Editing a minibinder against a VapC toxin

The binder covers a mostly helical surface on a VapC family toxin from Brevundimonas aveniformis, part of a type II toxin-antitoxin system. Hydrophobic side chains fill the middle of this surface, with several arginines around the rim. The structures here are computed, and so is every verdict on whether an edit helps, hurts or preserves binding.

The target sequence: MNQLLDTNVISALTNARVDAAFVAWSERQDRVQQAISVITLAELRFGIEHLPAGNRRIRFEGALDAVIPRLFADRILDVDRQVADAFGRLLARSQAQGLSVGDRDLILAATAMTHGLTMVTRNVRHFEPLGLSVVDPWAG

The starting binder, 84 residues long: MFHLLRKALKKIVEESTDEELKIIYKVYKDDMDDVIDDIEDEDDALIVLAEFLKFFEKLMEILKDRDEKLYKKFKKKYDGFVGR

The binder's third helix initially lays L46, I47, L49, A50 and L53 across a patch that includes target T14, F60, A63 and V67. Binder E42, D44 and E57 form salt bridges with target R59, R56 and R70, respectively. Each mutant is compared with the parent sequence, meaning the best design so far, and every edit is to the binder.

Are L53->I and E57->T good or bad for binding? Bad, by prediction. In the parent, L53 rests on target V67 and R70, while E57 pairs with that same arginine. Threonine is short and uncharged, so it cannot supply the salt bridge. The mutant has no reliable modelled position, however, and either edit could be responsible.

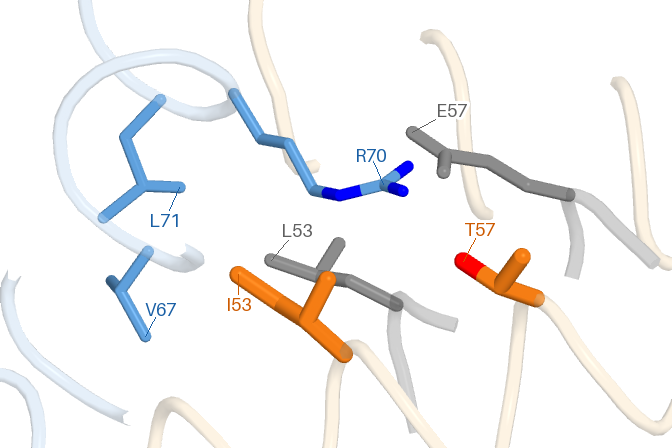
L53->I and E57->T beside target V67, R70 and L71, with old side chains gray, new ones orange and target residues blue. Only one of the repeated predictions is pictured each time, with dashes for its possible hydrogen bonds; the text goes by what most predictions agree on, which may be fewer bonds.

Does a mutant with D44->R and E57->R retain less affinity than the parent sequence? Yes, it is predicted to retain less. Both acids in the third helix had arginine partners, target R56 and R70. Reversing their charges plausibly turns attraction into repulsion, and no convincing complex emerges.

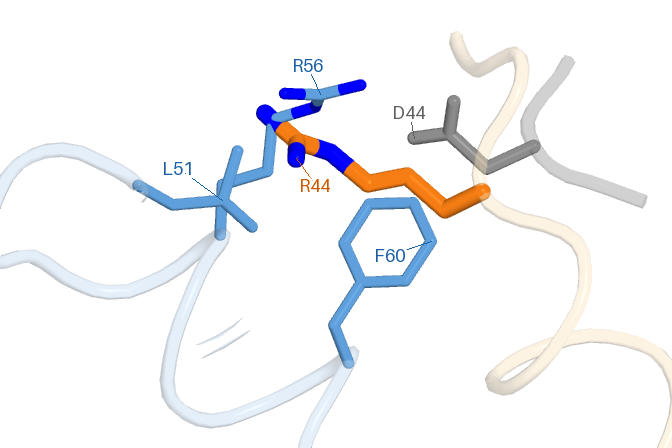
D44->R near target L51, R56 and F60, with the mutant laid onto the parent's pose.

Do E57->R and F81->Y leave the binder binding better or worse? Worse, according to the prediction, and its placement is uncertain. F81, in the fourth helix, only grazes target R31 and L71. That makes the reversed charge facing target R70 the likelier culprit, though tyrosine's added hydroxyl could also matter.

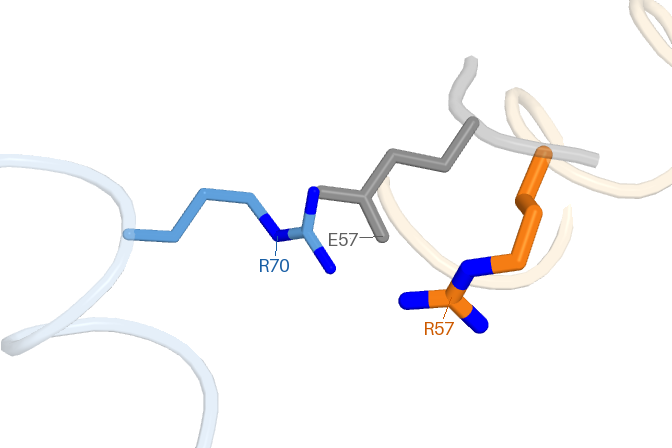
E57->R beside target R70.

How do L46->F and V82->T affect recognition of the target? Predicted recognition improves. F46 keeps the leucine's packing against target T14, F60, A63 and V67 and also reaches L64, although the backbone hydrogen bond to T14 goes. The larger ring may fill this hydrophobic patch more completely. Near the binder's tail, T82 leans on target R70 instead of L71 and preserves the backbone bond to R75. Both edits enter the parent sequence.

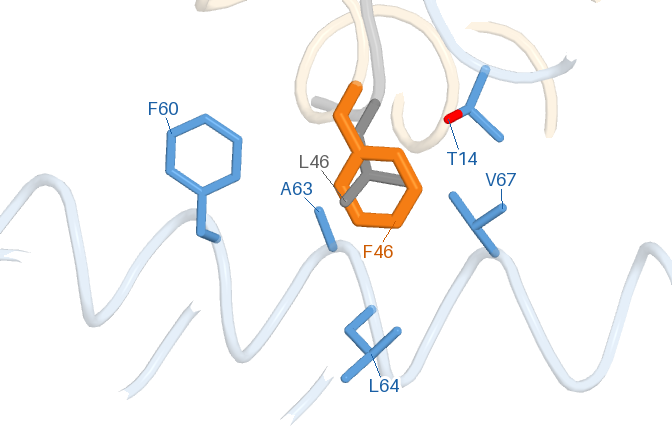
L46->F among target T14, F60, A63, L64 and V67.

Is the combination L4->G, E42->K and E57->F good or bad? Very bad for predicted binding, with no trustworthy pose. L4 only brushes target S26 and E27, but glycine may loosen the first helix. E42 now lies against target R17, where lysine would bring like charges together, and phenylalanine cannot replace E57's salt bridge.

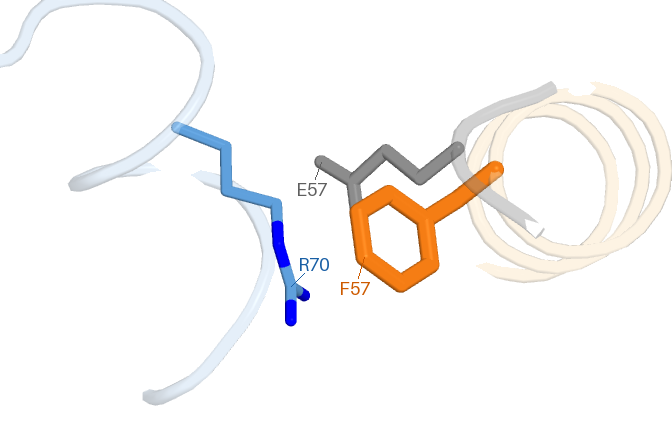
E57->F next to target R70.

Does affinity fall with A45->E and F81->S? Yes, it is expected to fall sharply, and the binder finds no dependable placement. A45 sits against A16 in a target loop, possibly too snugly to admit glutamate. F81 now hydrogen-bonds to target R31 through its backbone. Serine could do that too, but gives up a large hydrophobic side chain.

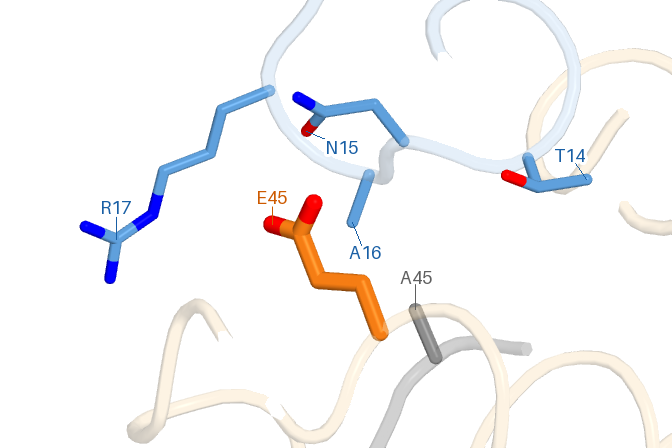
A45->E by target T14, N15, A16 and R17.

Is binding better or worse with E42->F, E57->I and Y78->K? The prediction is far worse. Hydrophobic residues replace the acids beside target R17 and R70, while Y78, which skims R70, becomes positive. All three edits could make the arginine rim less welcoming, but without a credible pose their effects remain guesswork.

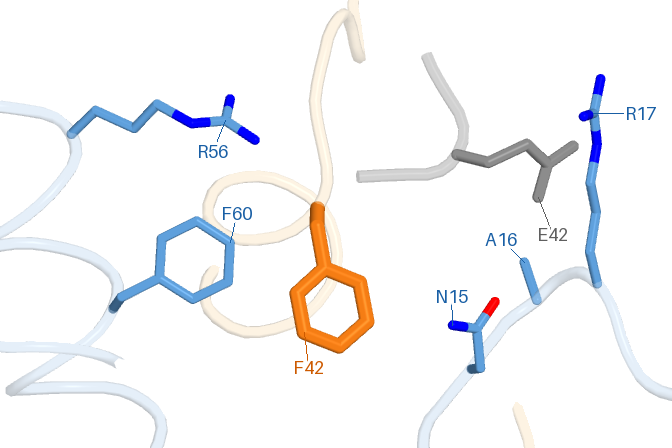
E42->F, laid onto the parent's pose, near target N15, A16, R17, R56 and F60.

What do A45->G and L53->I do to recognition? It suffers in the model. Without its methyl group, position 45 makes only glancing contact with target T14 and A16. Where L53 reached target V67, R70 and L71, isoleucine keeps only V67, perhaps because it branches closer to the backbone. Binder G83 also loses its hydrogen bond to target R75.

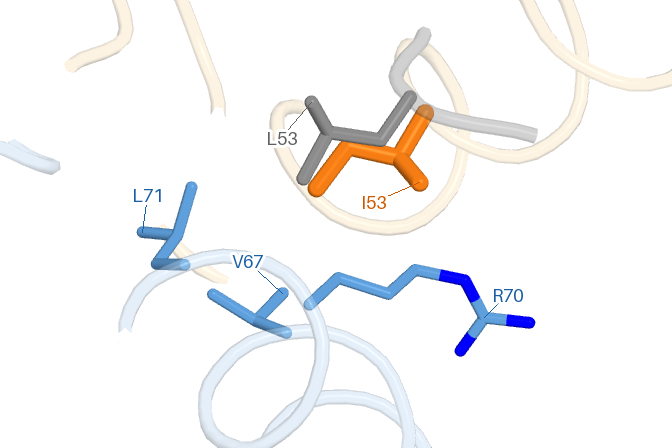
L53->I alongside target V67, R70 and L71.

Good or bad for binding: F46->H, I47->V and E57->F? Decidedly bad, as computed, with the pose unresolved. Histidine brings a polar ring to the hydrophobic center, and valine shortens the side chain resting on target R59 and F60. With the R70 salt bridge also removed, several causes are plausible.

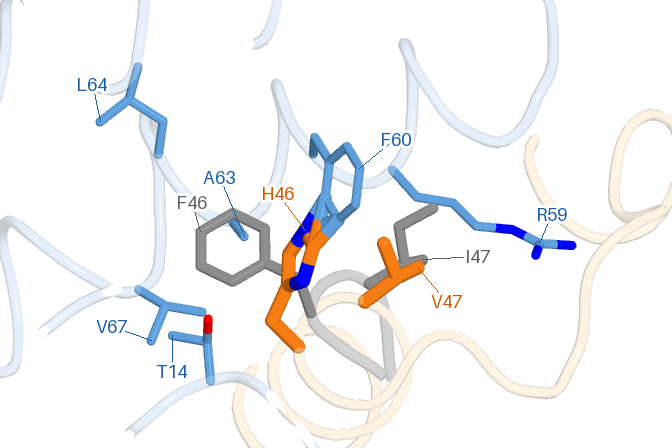
F46->H and I47->V with target T14, R59, F60, A63, L64 and V67.

Does the mutant carrying T82->V and G83->A hold less affinity than its parent? Yes, predicted affinity drops. Both tail positions lose their backbone hydrogen bonds to target R75. V82 still touches target R70, and A83 bonds to that residue's backbone and meets F72 and A73. Binder A45 picks up target T14, while F46 leaves A63. Valine reached R75 in the starting design, so losing glycine's flexibility may explain the rearranged tail.

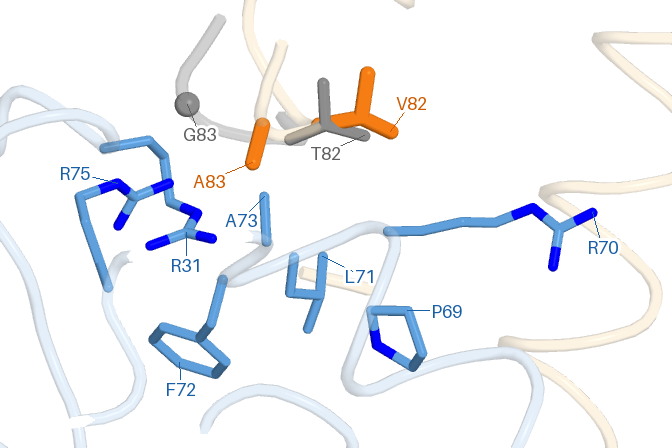
T82->V and G83->A near target R31, P69, R70, L71, F72, A73 and R75.

Do L4->T and E57->Y make binding stronger or weaker? Much weaker, the prediction says, and no clear binding arrangement remains. Threonine is less suited to a helix than the lightly engaged leucine it replaces. Tyrosine could lie against target R70, but lacks the negative charge that glutamate offers.

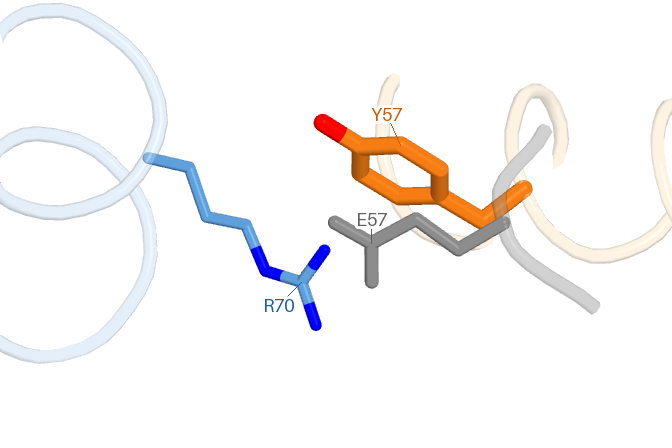
E57->Y near target R70.

How does recognition respond to L4->A and A50->D? Modelled recognition suffers badly, and the binder cannot be placed with confidence. L4 has little target contact to lose, whereas A50 sits directly against target A63. Aspartate probably pushes extra bulk and a charge into a close, nonpolar fit.

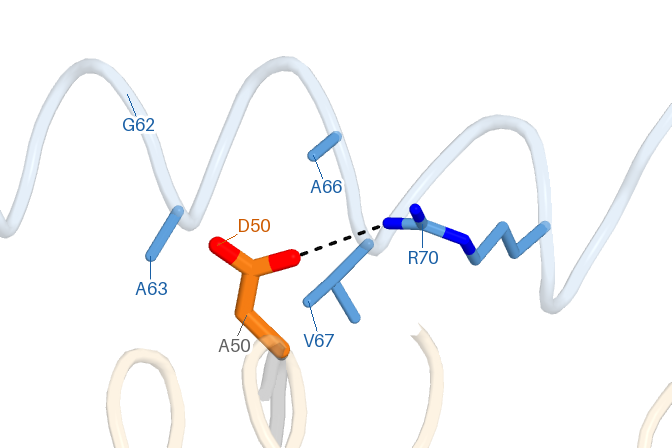
A50->D with target G62, A63, A66, V67 and R70.

Are L4->Q and D43->M good or bad for binding? Good, in the prediction. Q4 turns a faint contact into packing and a hydrogen bond with target E27. D43, at the near end of the third helix, hardly met target R56 and F60, but methionine's flexible, nonpolar chain settles on L51 and F60. Binder E42 gains a hydrogen bond to target S11, and F46 trades A63 for I10, while M1 loses its bond to L13 and its contact with L71. Either edit could drive the gain, and both are kept.

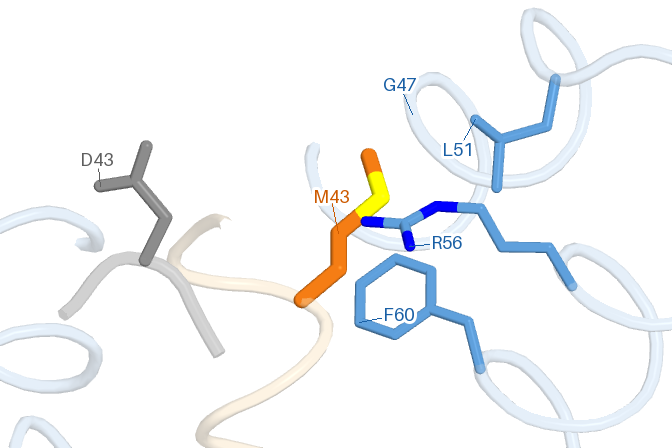
D43->M near target G47, L51, R56 and F60, with the old binder laid onto the new pose.

Is less affinity retained after M43->N and Y78->I? Yes, far less is predicted, with no settled pose. Short, polar asparagine is a poor substitute for methionine against target L51 and F60. Y78 has only slight contact with target R70, though replacing it might disturb the binder's own packing.

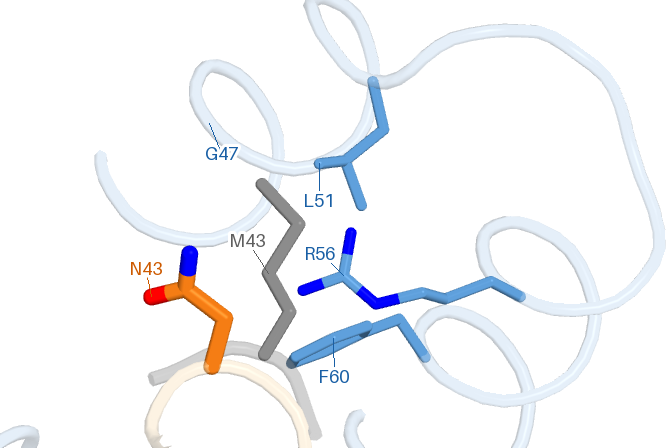
M43->N beside target G47, L51, R56 and F60.

Do M1->L and L49->F leave binding better or worse? Better, as modelled. M1 had been resting on target R31. Leucine instead packs against L13 and L71 and restores the backbone hydrogen bond to L13. F49 keeps target T14 and V67 and extends to L71, so both edits add nonpolar cover there. Binder E51 also gains a salt bridge to target R59, F46 returns from I10 to A63, and T82 moves from R70 to L71, which F81 leaves. This mutant becomes the parent sequence.

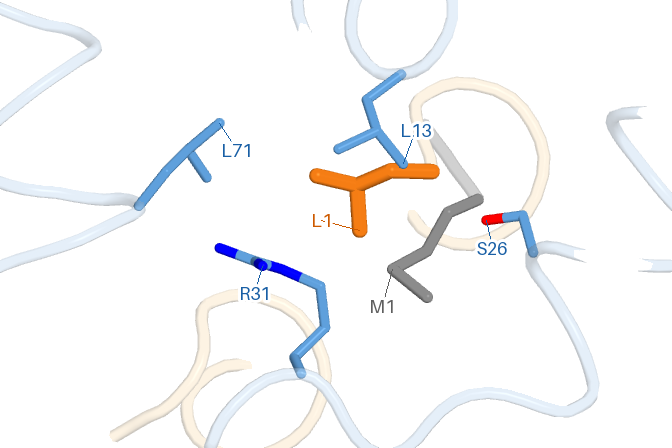
M1->L among target L13, S26, R31 and L71.

What is the effect of Q4->Y and E57->W on recognition? Predicted recognition deteriorates greatly. Tyrosine scarcely reaches target E27, where glutamine packed. Tryptophan still lies on target R70 but makes no salt bridge, suggesting that contact alone is insufficient there. Binder F49 and L53 also lose their hold on target L71 and R70, respectively, and F81 loses its bond to R31.

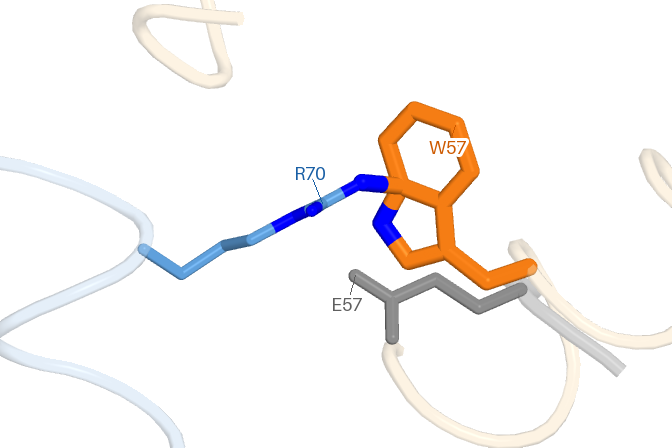
E57->W against target R70.

Is the set I36->L, A45->S and F81->L good or bad? Good for computed binding. A45 simply touched target N15. Serine keeps that contact and adds hydrogen bonds to N15 and the backbone of T14 and A16. Its small size and hydroxyl may suit a loop where the glutamate and glycine mutants fared poorly. In the second helix, L36 exchanges packing on target A16 and R17 for a backbone bond to R17. L81 preserves the backbone bond to target R31, and T82 adds another. All three edits carry forward and share the credit.

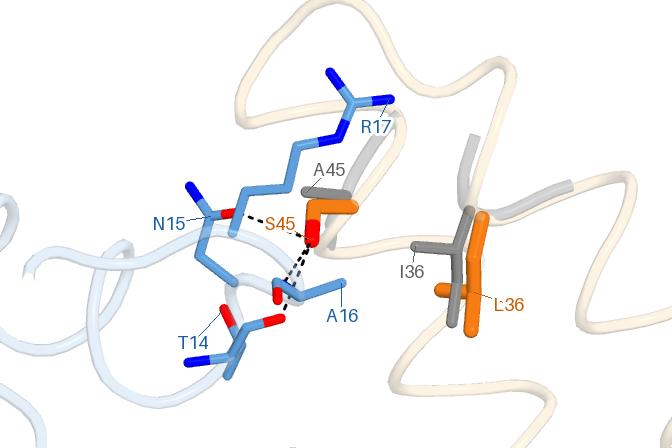
A45->S and I36->L by target T14, N15, A16 and R17.

Does a mutant with K54->E and E57->S retain less affinity? Yes, it is expected to. K54 was only just in reach of target A66 and R70. Glutamate there forms a salt bridge with R70, while S57 all but loses contact. Moving the acid one helical turn apparently fails to compensate, though the lost backbone bonds from binder L36 to target R17 and from T82 to R31 may contribute.

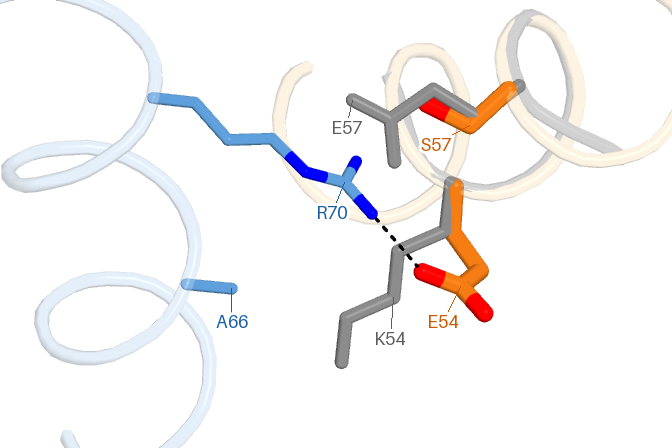
K54->E and E57->S near target A66 and R70.

Do K7->E, L9->V and D37->E leave binding better or worse? Neither, since predicted binding is about equal. Positions 7 and 9 have no lasting target contact before or after, and either acid at 37 merely skirts target R17. Binder R84 gains a hydrogen bond to the backbone of target P69, with no evident benefit. The parent sequence stays.

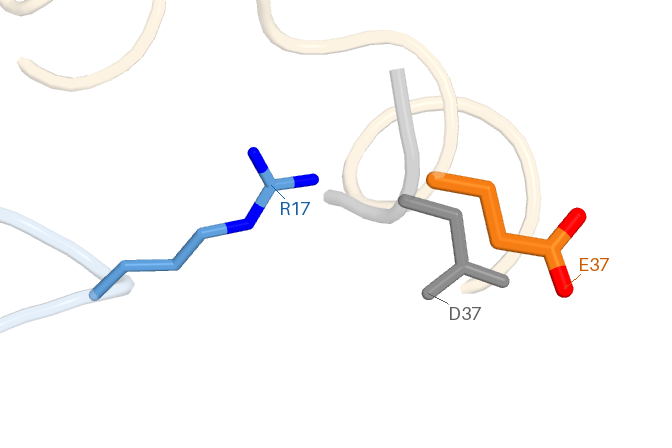
D37->E next to target R17.

The best design is therefore the mutant that introduced L36, S45 and L81, which also inherits L1, Q4, M43, F46, F49 and T82. Its modelled interface is confident, and it is predicted to bind far better than the starting design.

Its sequence: LFHQLRKALKKIVEESTDEELKIIYKVYKDDMDDVLDDIEDEMDSFIVFAEFLKFFEKLMEILKDRDEKLYKKFKKKYDGLTGR

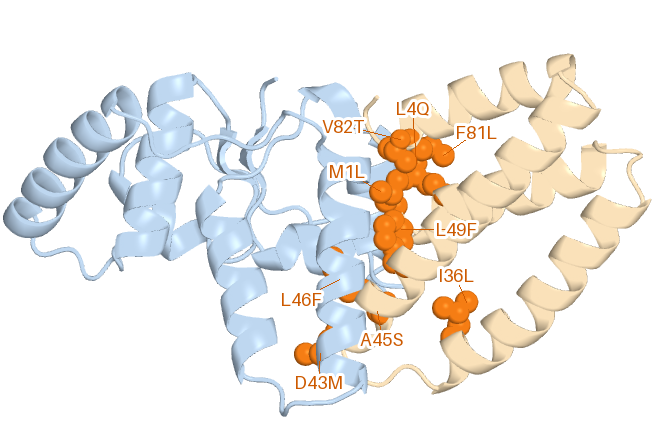
The final complex, with the target pale blue, the binder pale orange and side chains that differ from the start as orange spheres.

Although the edits always came in groups, the predictions favor a consistent pattern. The third helix carries the interface, with phenylalanines at 46 and 49 covering the target patch around T14, F60, V67 and L71, methionine at 43 reaching target L51, and I47 and L53 alongside. Close fits favor small residues, namely alanine at 50 against target A63 and serine at 45 to hydrogen-bond with the target's T14 to A16 stretch. At the binder's ends, they favor leucine at 1, glutamine at 4 and a tail that keeps G83, with backbone bonds to target R31 and R75.

Around that center, the predictions favor acids facing arginines: binder D41 and D44 with target R56, E51 with R59, and E57 with R70. Every mutant that replaced E57 fared worse, though none replaced it alone. They argue against positive charges facing this rim, polar residues at 43 or 46, isoleucine at 53, and acids squeezed into 45 or 50.